Antibody variants against a LexA repressor DNA-binding domain-containing protein

The target is a LexA repressor DNA-binding domain-containing protein from Pseudomonadota. Its sequence, which may be one domain of the protein, is: MNHMSEPRHVLQAPGFTEKQGQYLAFIHAYTLVMGRPPAEADLQRHFGVTPPSVHGMVLGLERAGLIERQPRRARSIAILVEAHELPPLRPRQDQPVKTSVTRY

The binder is an antibody Fv whose heavy and light chains start as: VH: EVTLKESGPALVKPTQTLTLTCTFSGFSVSSRPFAPGWIRQPPGKALEWLANIRGSDRKNYNPSLKNRLTISKDTSKNQVVLTMTNMDPVDTATYYCARIGYFGRMVWGQGTMVTVSS VL: DIQMTQSPSSLSASVGDRVTITCLASEDIINLLAWYQQKPGKAPKLLIFTADNLDSGVPSRFSGSGSGTDYTLTISSLQPEDFATYYCQQGDFLSLTFGGGTKVEIK

The site spans helices and loops. It takes in target P14 to F16, the stretch from G60 to R69, and L80 to E85, so hydrophobic side chains alternate with charged ones such as R63 and E68. Binder residues are labelled heavy or light, and numbering runs sequentially along each chain, without an antibody scheme. Nothing here is measured: all structures and effects on binding are computed. Each trial mutates the best design so far, called the parent.

Trial 1 is heavy R32P + light F93T. Heavy R32, in CDR-H1, rests on target L80, while light F93, in CDR-L3, lies against target A64 and G65 and shares a backbone hydrogen bond with R63. Predicted binding after these mutations is far weaker, and the parent stays. The variant cannot be placed reliably on the target. Proline may distort its loop, or threonine may cover too little surface, but the effects cannot be separated.

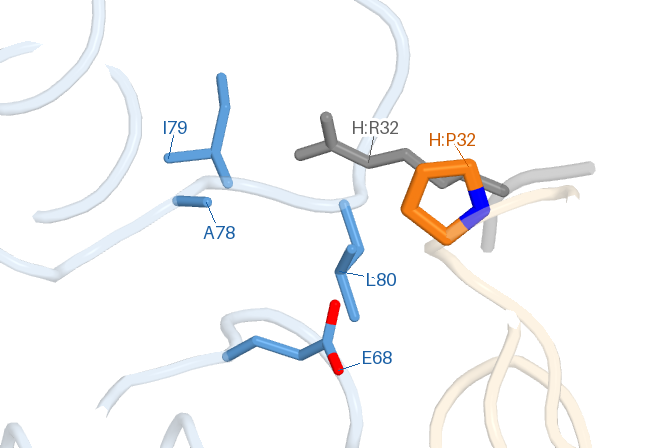
Heavy R32P is laid onto the parent's pose, with the old side chain gray, the new one orange and target E68, A78, I79 and L80 blue. Here and below, any dashes link polar atoms that lie close in one sampled model; the description keeps to bonds found in a majority of the models.

Trial 2 is light D92H + light F93E. Light D92 forms a salt bridge with target R63, whose backbone light F93 holds. The pair yields a far looser predicted binder and is dropped. Its contacts are uncertain, though disturbing two adjacent partners of R63 is a plausible cause.

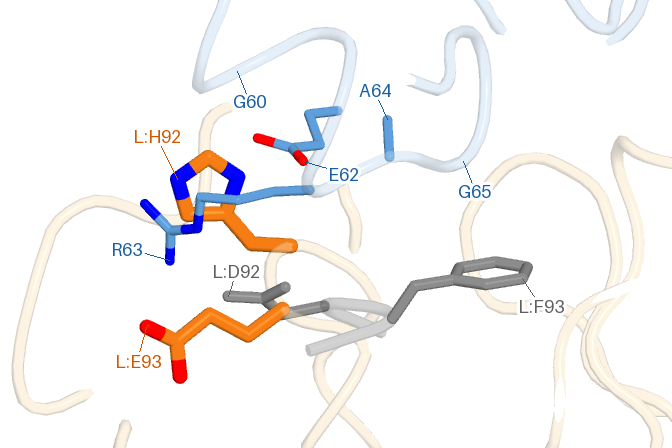
Light D92H + light F93E is laid onto the parent's pose near target E62, R63, A64 and G65.

Trial 3, light D92E, lengthens the acid paired with target R63 by one carbon. Relative to the parent, it is expected to bind about the same, so aspartate stays. Glutamate still lies against R63 but makes no salt bridge, which suggests that the bridge itself is dispensable when a similar side chain fills the space.

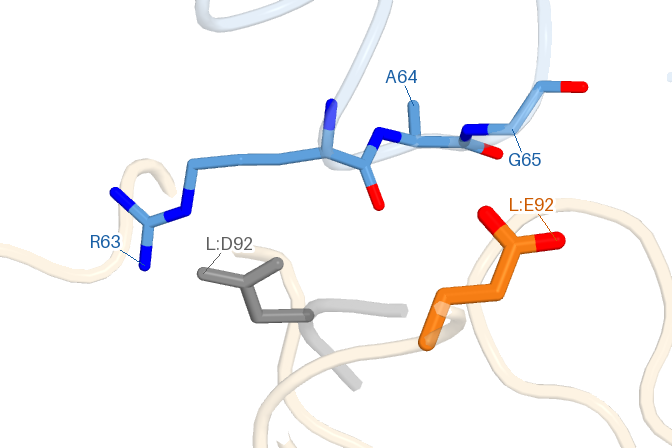
Light D92E appears beside target R63, A64 and G65, with the parent laid onto the variant's pose.

Trial 4, light D92Y, replaces the same partner of target R63 with a neutral aromatic ring. Computed binding after this mutation is far weaker, and the parent is kept. No dependable pose emerges. Since glutamate is tolerated without a salt bridge, the likelier trouble is the ring's bulk or the loss of negative charge near R63.

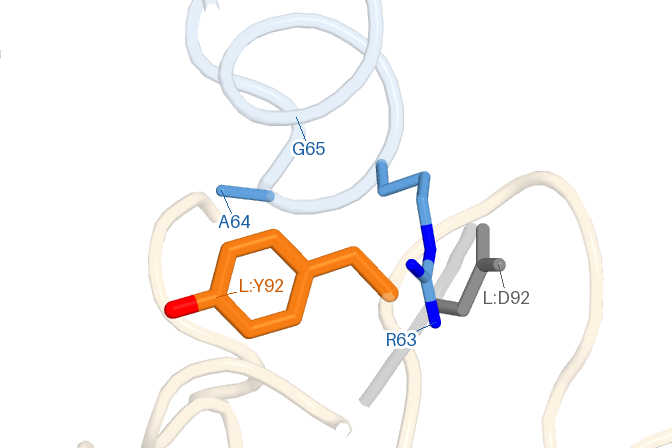
Light D92Y is laid onto the parent's pose beside target R63, A64 and G65.

Trial 5 is heavy F103Y + light F49Y. Heavy F103, in CDR-H3, sits among target G15, F16, A64 and L66, with a backbone hydrogen bond to A64. Light F49, in the framework, grazes target G15. The mutations yield a predicted binder about equivalent to the parent and are not kept. Heavy Y103 retains the old contacts and adds hydrogen bonds to target Q20 and the backbone of G15 and F16, while light Y49 has no lasting contact. The new bonds may only repay the cost of taking a hydroxyl out of water.

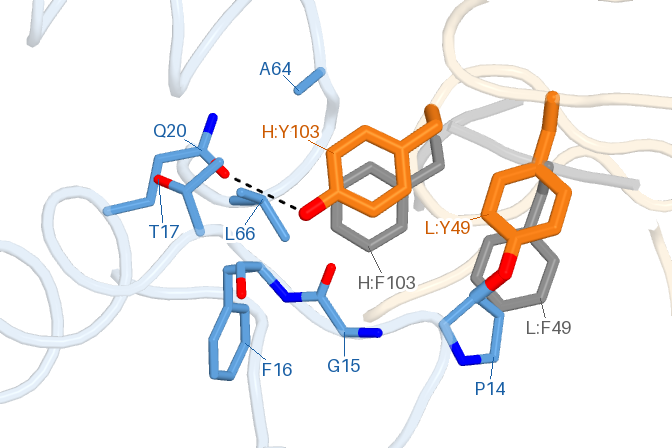
Heavy F103Y + light F49Y is shown with target G15, F16, Q20, A64 and L66.

Trial 6 is heavy P33A + light D92L. The proline, in CDR-H1, touches target L80, and the aspartate pairs with target R63. Relative to the parent, this variant is expected to bind worse, and it is set aside. Its placement is unresolved. Leucine removes the charge beside R63 and alanine offers L80 less surface, so either could contribute.

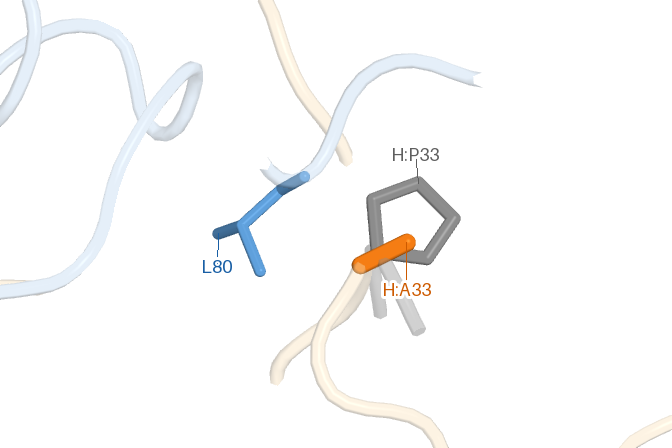
Heavy P33A is laid onto the parent's pose next to target L80.

Trial 7 is heavy R32Y + heavy R58H. Heavy R32 meets target L80, while heavy R58, in CDR-H2, makes a salt bridge with target E62 and a hydrogen bond to the backbone of R69. Modelled binding after the pair is far weaker, so the parent stands. There is no trustworthy pose to read. Removing two positive charges near target E62 and E68 may spoil the electrostatic match.

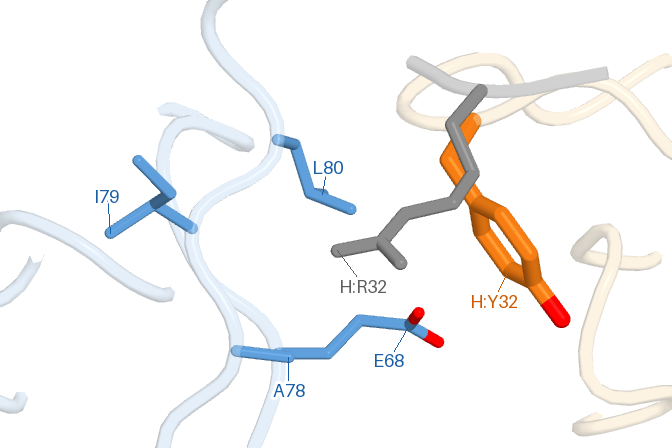
Heavy R32Y is laid onto the parent's pose near target E68, A78, I79 and L80.

Trial 8 is heavy R32K + light I29L. The arginine lies on target L80, and the isoleucine, in CDR-L1, only brushes target R63. Together they yield a tighter predicted binder, which becomes the parent. Heavy K32 now only skims L80, and light L29 touches R63 as lightly as before. These contacts do not explain the gain, and neither mutation can be credited alone.

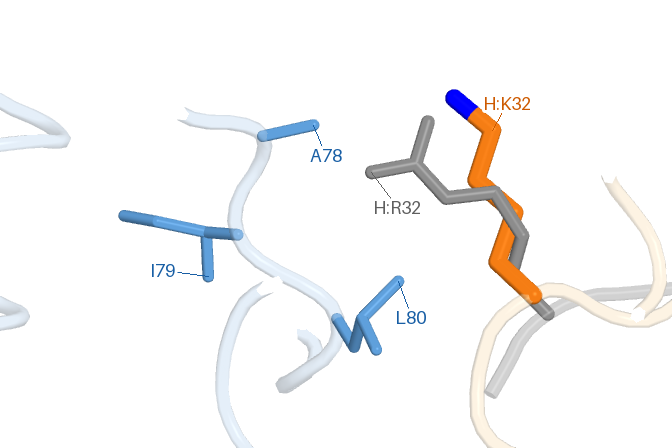
Heavy R32K is shown with target A78, I79 and L80.

Trial 9 is heavy R58I + light G91S. In this parent, heavy R58 has only glancing contact with target E62, E68 and R69, as light G91 in CDR-L3 does with target R63. Relative to the parent, the variant is predicted to bind about the same, and it is not carried forward. Heavy I58 rests against E68, and light S91 stays at the edge of R63. Heavy position 58 therefore seems not to need a positive charge in this background.

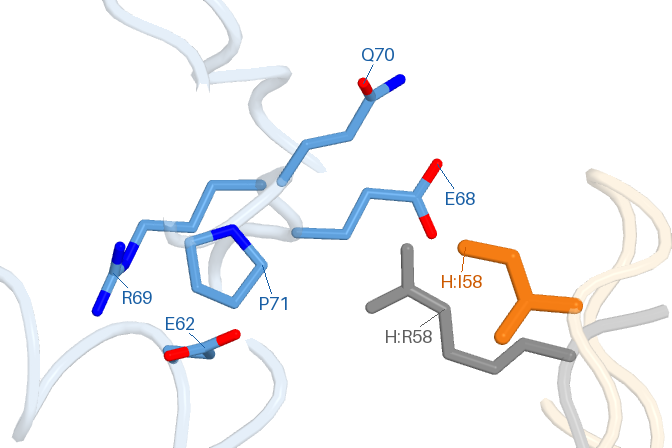
Heavy R58I is shown with target E62 and E68 through P71.

Trial 10, heavy P33V, puts a branched hydrophobic side chain in place of a proline that now scarcely reaches target L80. Predicted binding after this mutation is far stronger, making it the parent. Valine packs against target L80, V81 and E82, and heavy Y102 in CDR-H3 gains packing on target G65 and E85. Here the gain belongs to a single mutation. Valine probably covers this largely hydrophobic patch better, and releasing proline's backbone constraint may let the neighbouring loops settle.

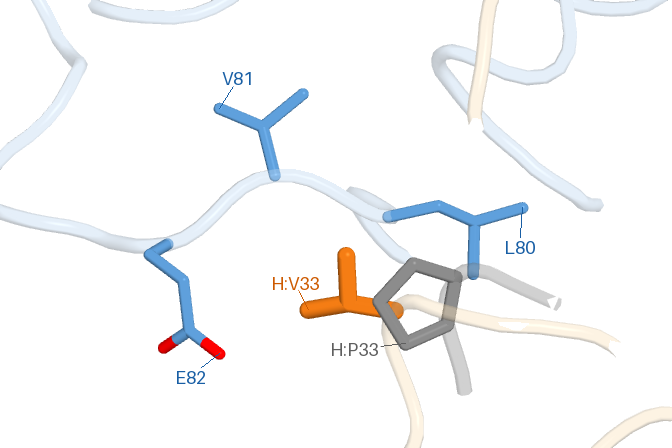
Heavy P33V is shown with target L80, V81 and E82.

Trial 11 is heavy R54W + light F93N. Heavy R54, in CDR-H2, lies along target E68 and forms a salt bridge with it. Light F93 covers target G65 and bonds to the backbone of R63. The pair yields a far looser modelled binder and is discarded. The new contacts cannot be assigned with confidence. Losing the charge pair, losing the ring over G65 or crowding by tryptophan could each be responsible.

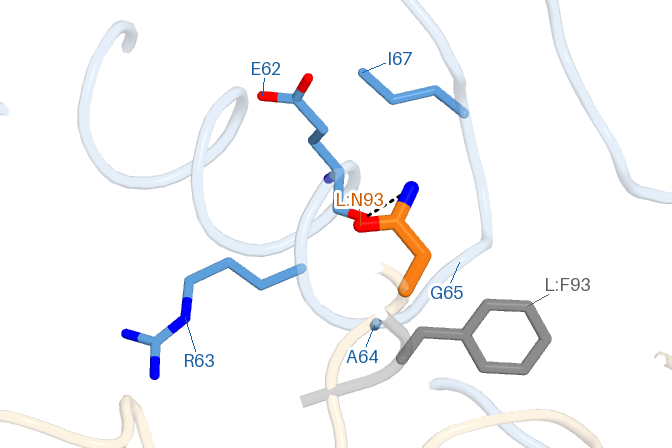
Light F93N is shown with target E62 through G65 and I67.

Trial 12 is heavy K32R + heavy G101Q. The lysine grazes target L80, and the glycine, in CDR-H3, has no stable target contact. Relative to the parent, this variant is expected to bind better, and both mutations are carried forward. The restored arginine now forms a salt bridge with target E68, whereas it began on L80, and heavy Q101 lightly touches target E85. The bridge is a plausible source of the gain, but glutamine may also steady its loop. The opposite exchange accompanies a gain in trial 8, so arginine cannot simply be ranked above lysine.

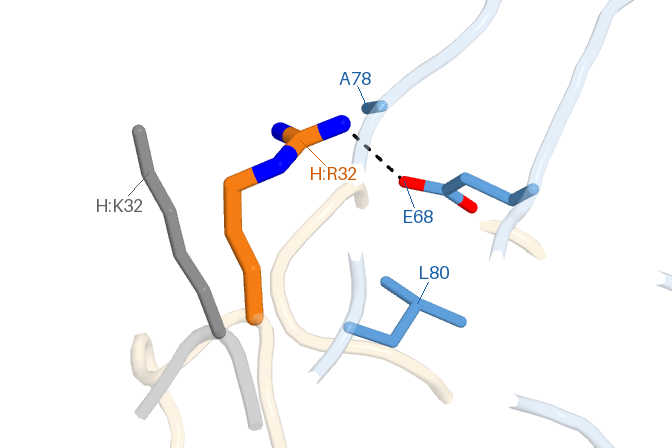
Heavy K32R is shown with target E68, A78 and L80.

Trial 13 is heavy F103K + light D52T. The phenylalanine nestles against target G15, F16, A64 and L66, while the aspartate, in CDR-L2, makes no persistent contact. Computed binding after these mutations is far weaker, and the parent remains. No reliable pose is found. The likely cause is a charge placed on a hydrophobic patch that accommodates phenylalanine or tyrosine, although the light mutation is not ruled out.

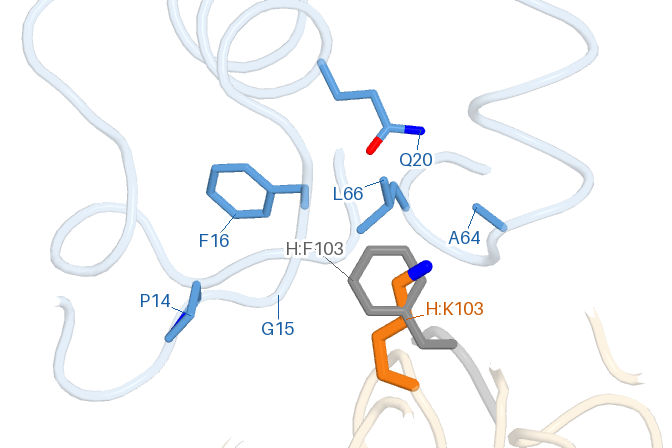
Heavy F103K is shown with target G15, F16, A64 and L66.

Trial 14, light F93R, changes the residue that covers target G65 and bonds to the backbone of R63. It yields a looser predicted binder, so phenylalanine stays. Arginine keeps both contacts and adds packing, a salt bridge and a hydrogen bond with target E62. Elsewhere, heavy R58 gains a salt bridge to target E68, while heavy S56 loses its hydrogen bond to that residue. Dehydrating and ordering a long charged side chain may cost more than these extra contacts return.

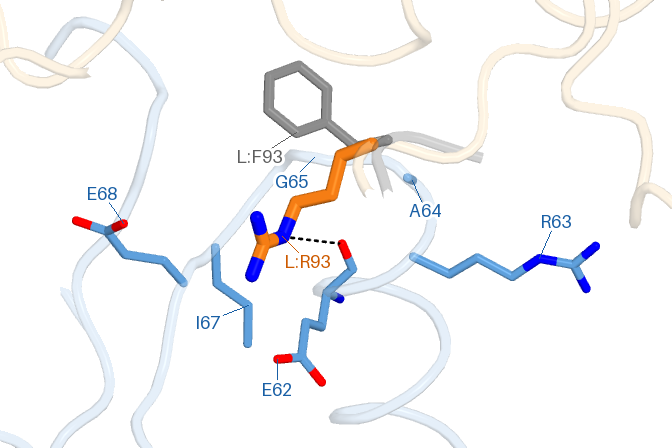
Light F93R is shown with target E62, R63, G65 and E68.

Trial 15 is heavy Y102H + light L32E. The tyrosine touches target P14, F16, G65, L66, V81 and E85 and hydrogen bonds to E85. The leucine, in CDR-L1, lies against target R63 and A64. Relative to the parent, the pair is predicted to bind far worse and is not kept. Its position on the target is unclear. Both mutations put more polar groups where there was hydrophobic packing, which probably accounts for the loss.

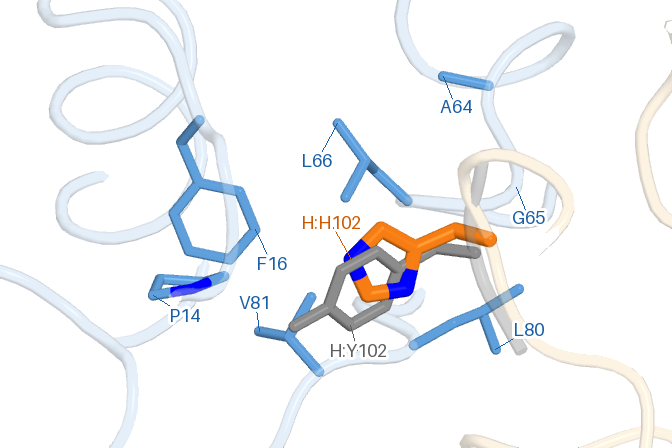
Heavy Y102H is laid onto the parent's pose among target P14, F16, G65, L66 and V81.

The best design is the variant from trial 12, predicted to bind far better than the start and modelled with a confident interface. Its net mutations are heavy P33V + heavy G101Q + light I29L, giving: VH: EVTLKESGPALVKPTQTLTLTCTFSGFSVSSRVFAPGWIRQPPGKALEWLANIRGSDRKNYNPSLKNRLTISKDTSKNQVVLTMTNMDPVDTATYYCARIQYFGRMVWGQGTMVTVSS VL: DIQMTQSPSSLSASVGDRVTITCLASEDLINLLAWYQQKPGKAPKLLIFTADNLDSGVPSRFSGSGSGTDYTLTISSLQPEDFATYYCQQGDFLSLTFGGGTKVEIK

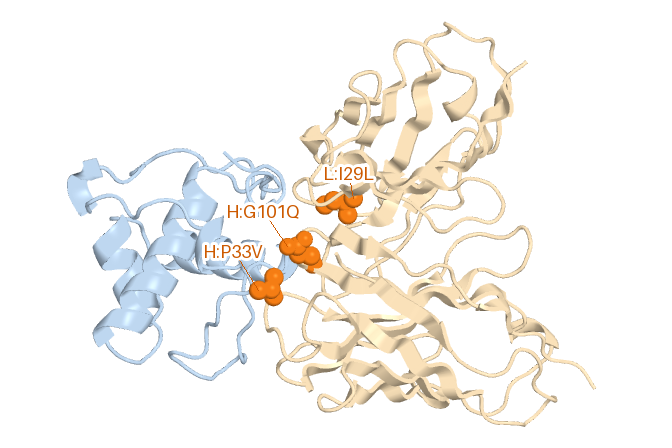
The final complex has the target in pale blue and the binder in pale orange, with side chains that differ from the start as orange spheres.

Against this target, the predictions favor a hydrophobic centre with matching charges beside it. The centre takes tyrosine at heavy 102 and phenylalanine or tyrosine at heavy 103, over target F16 and L66. Valine at heavy 33, against target L80 to E82, is the clearest single gain. Target E68 is met by heavy R32, R54 and S56, while heavy 58 appears more tolerant. Around target R63 to G65, the predictions favor leucine at light 32, an acid at light 92 and phenylalanine at light 93.

They disfavor tyrosine at light 92 and arginine at light 93, each tried alone. Less directly, the paired mutations argue against charged or smaller polar residues at heavy 102, heavy 103, light 32 and light 93, and against stripping positive charge from heavy 32 and 54. Extra polar contacts alone do not promise stronger predicted binding.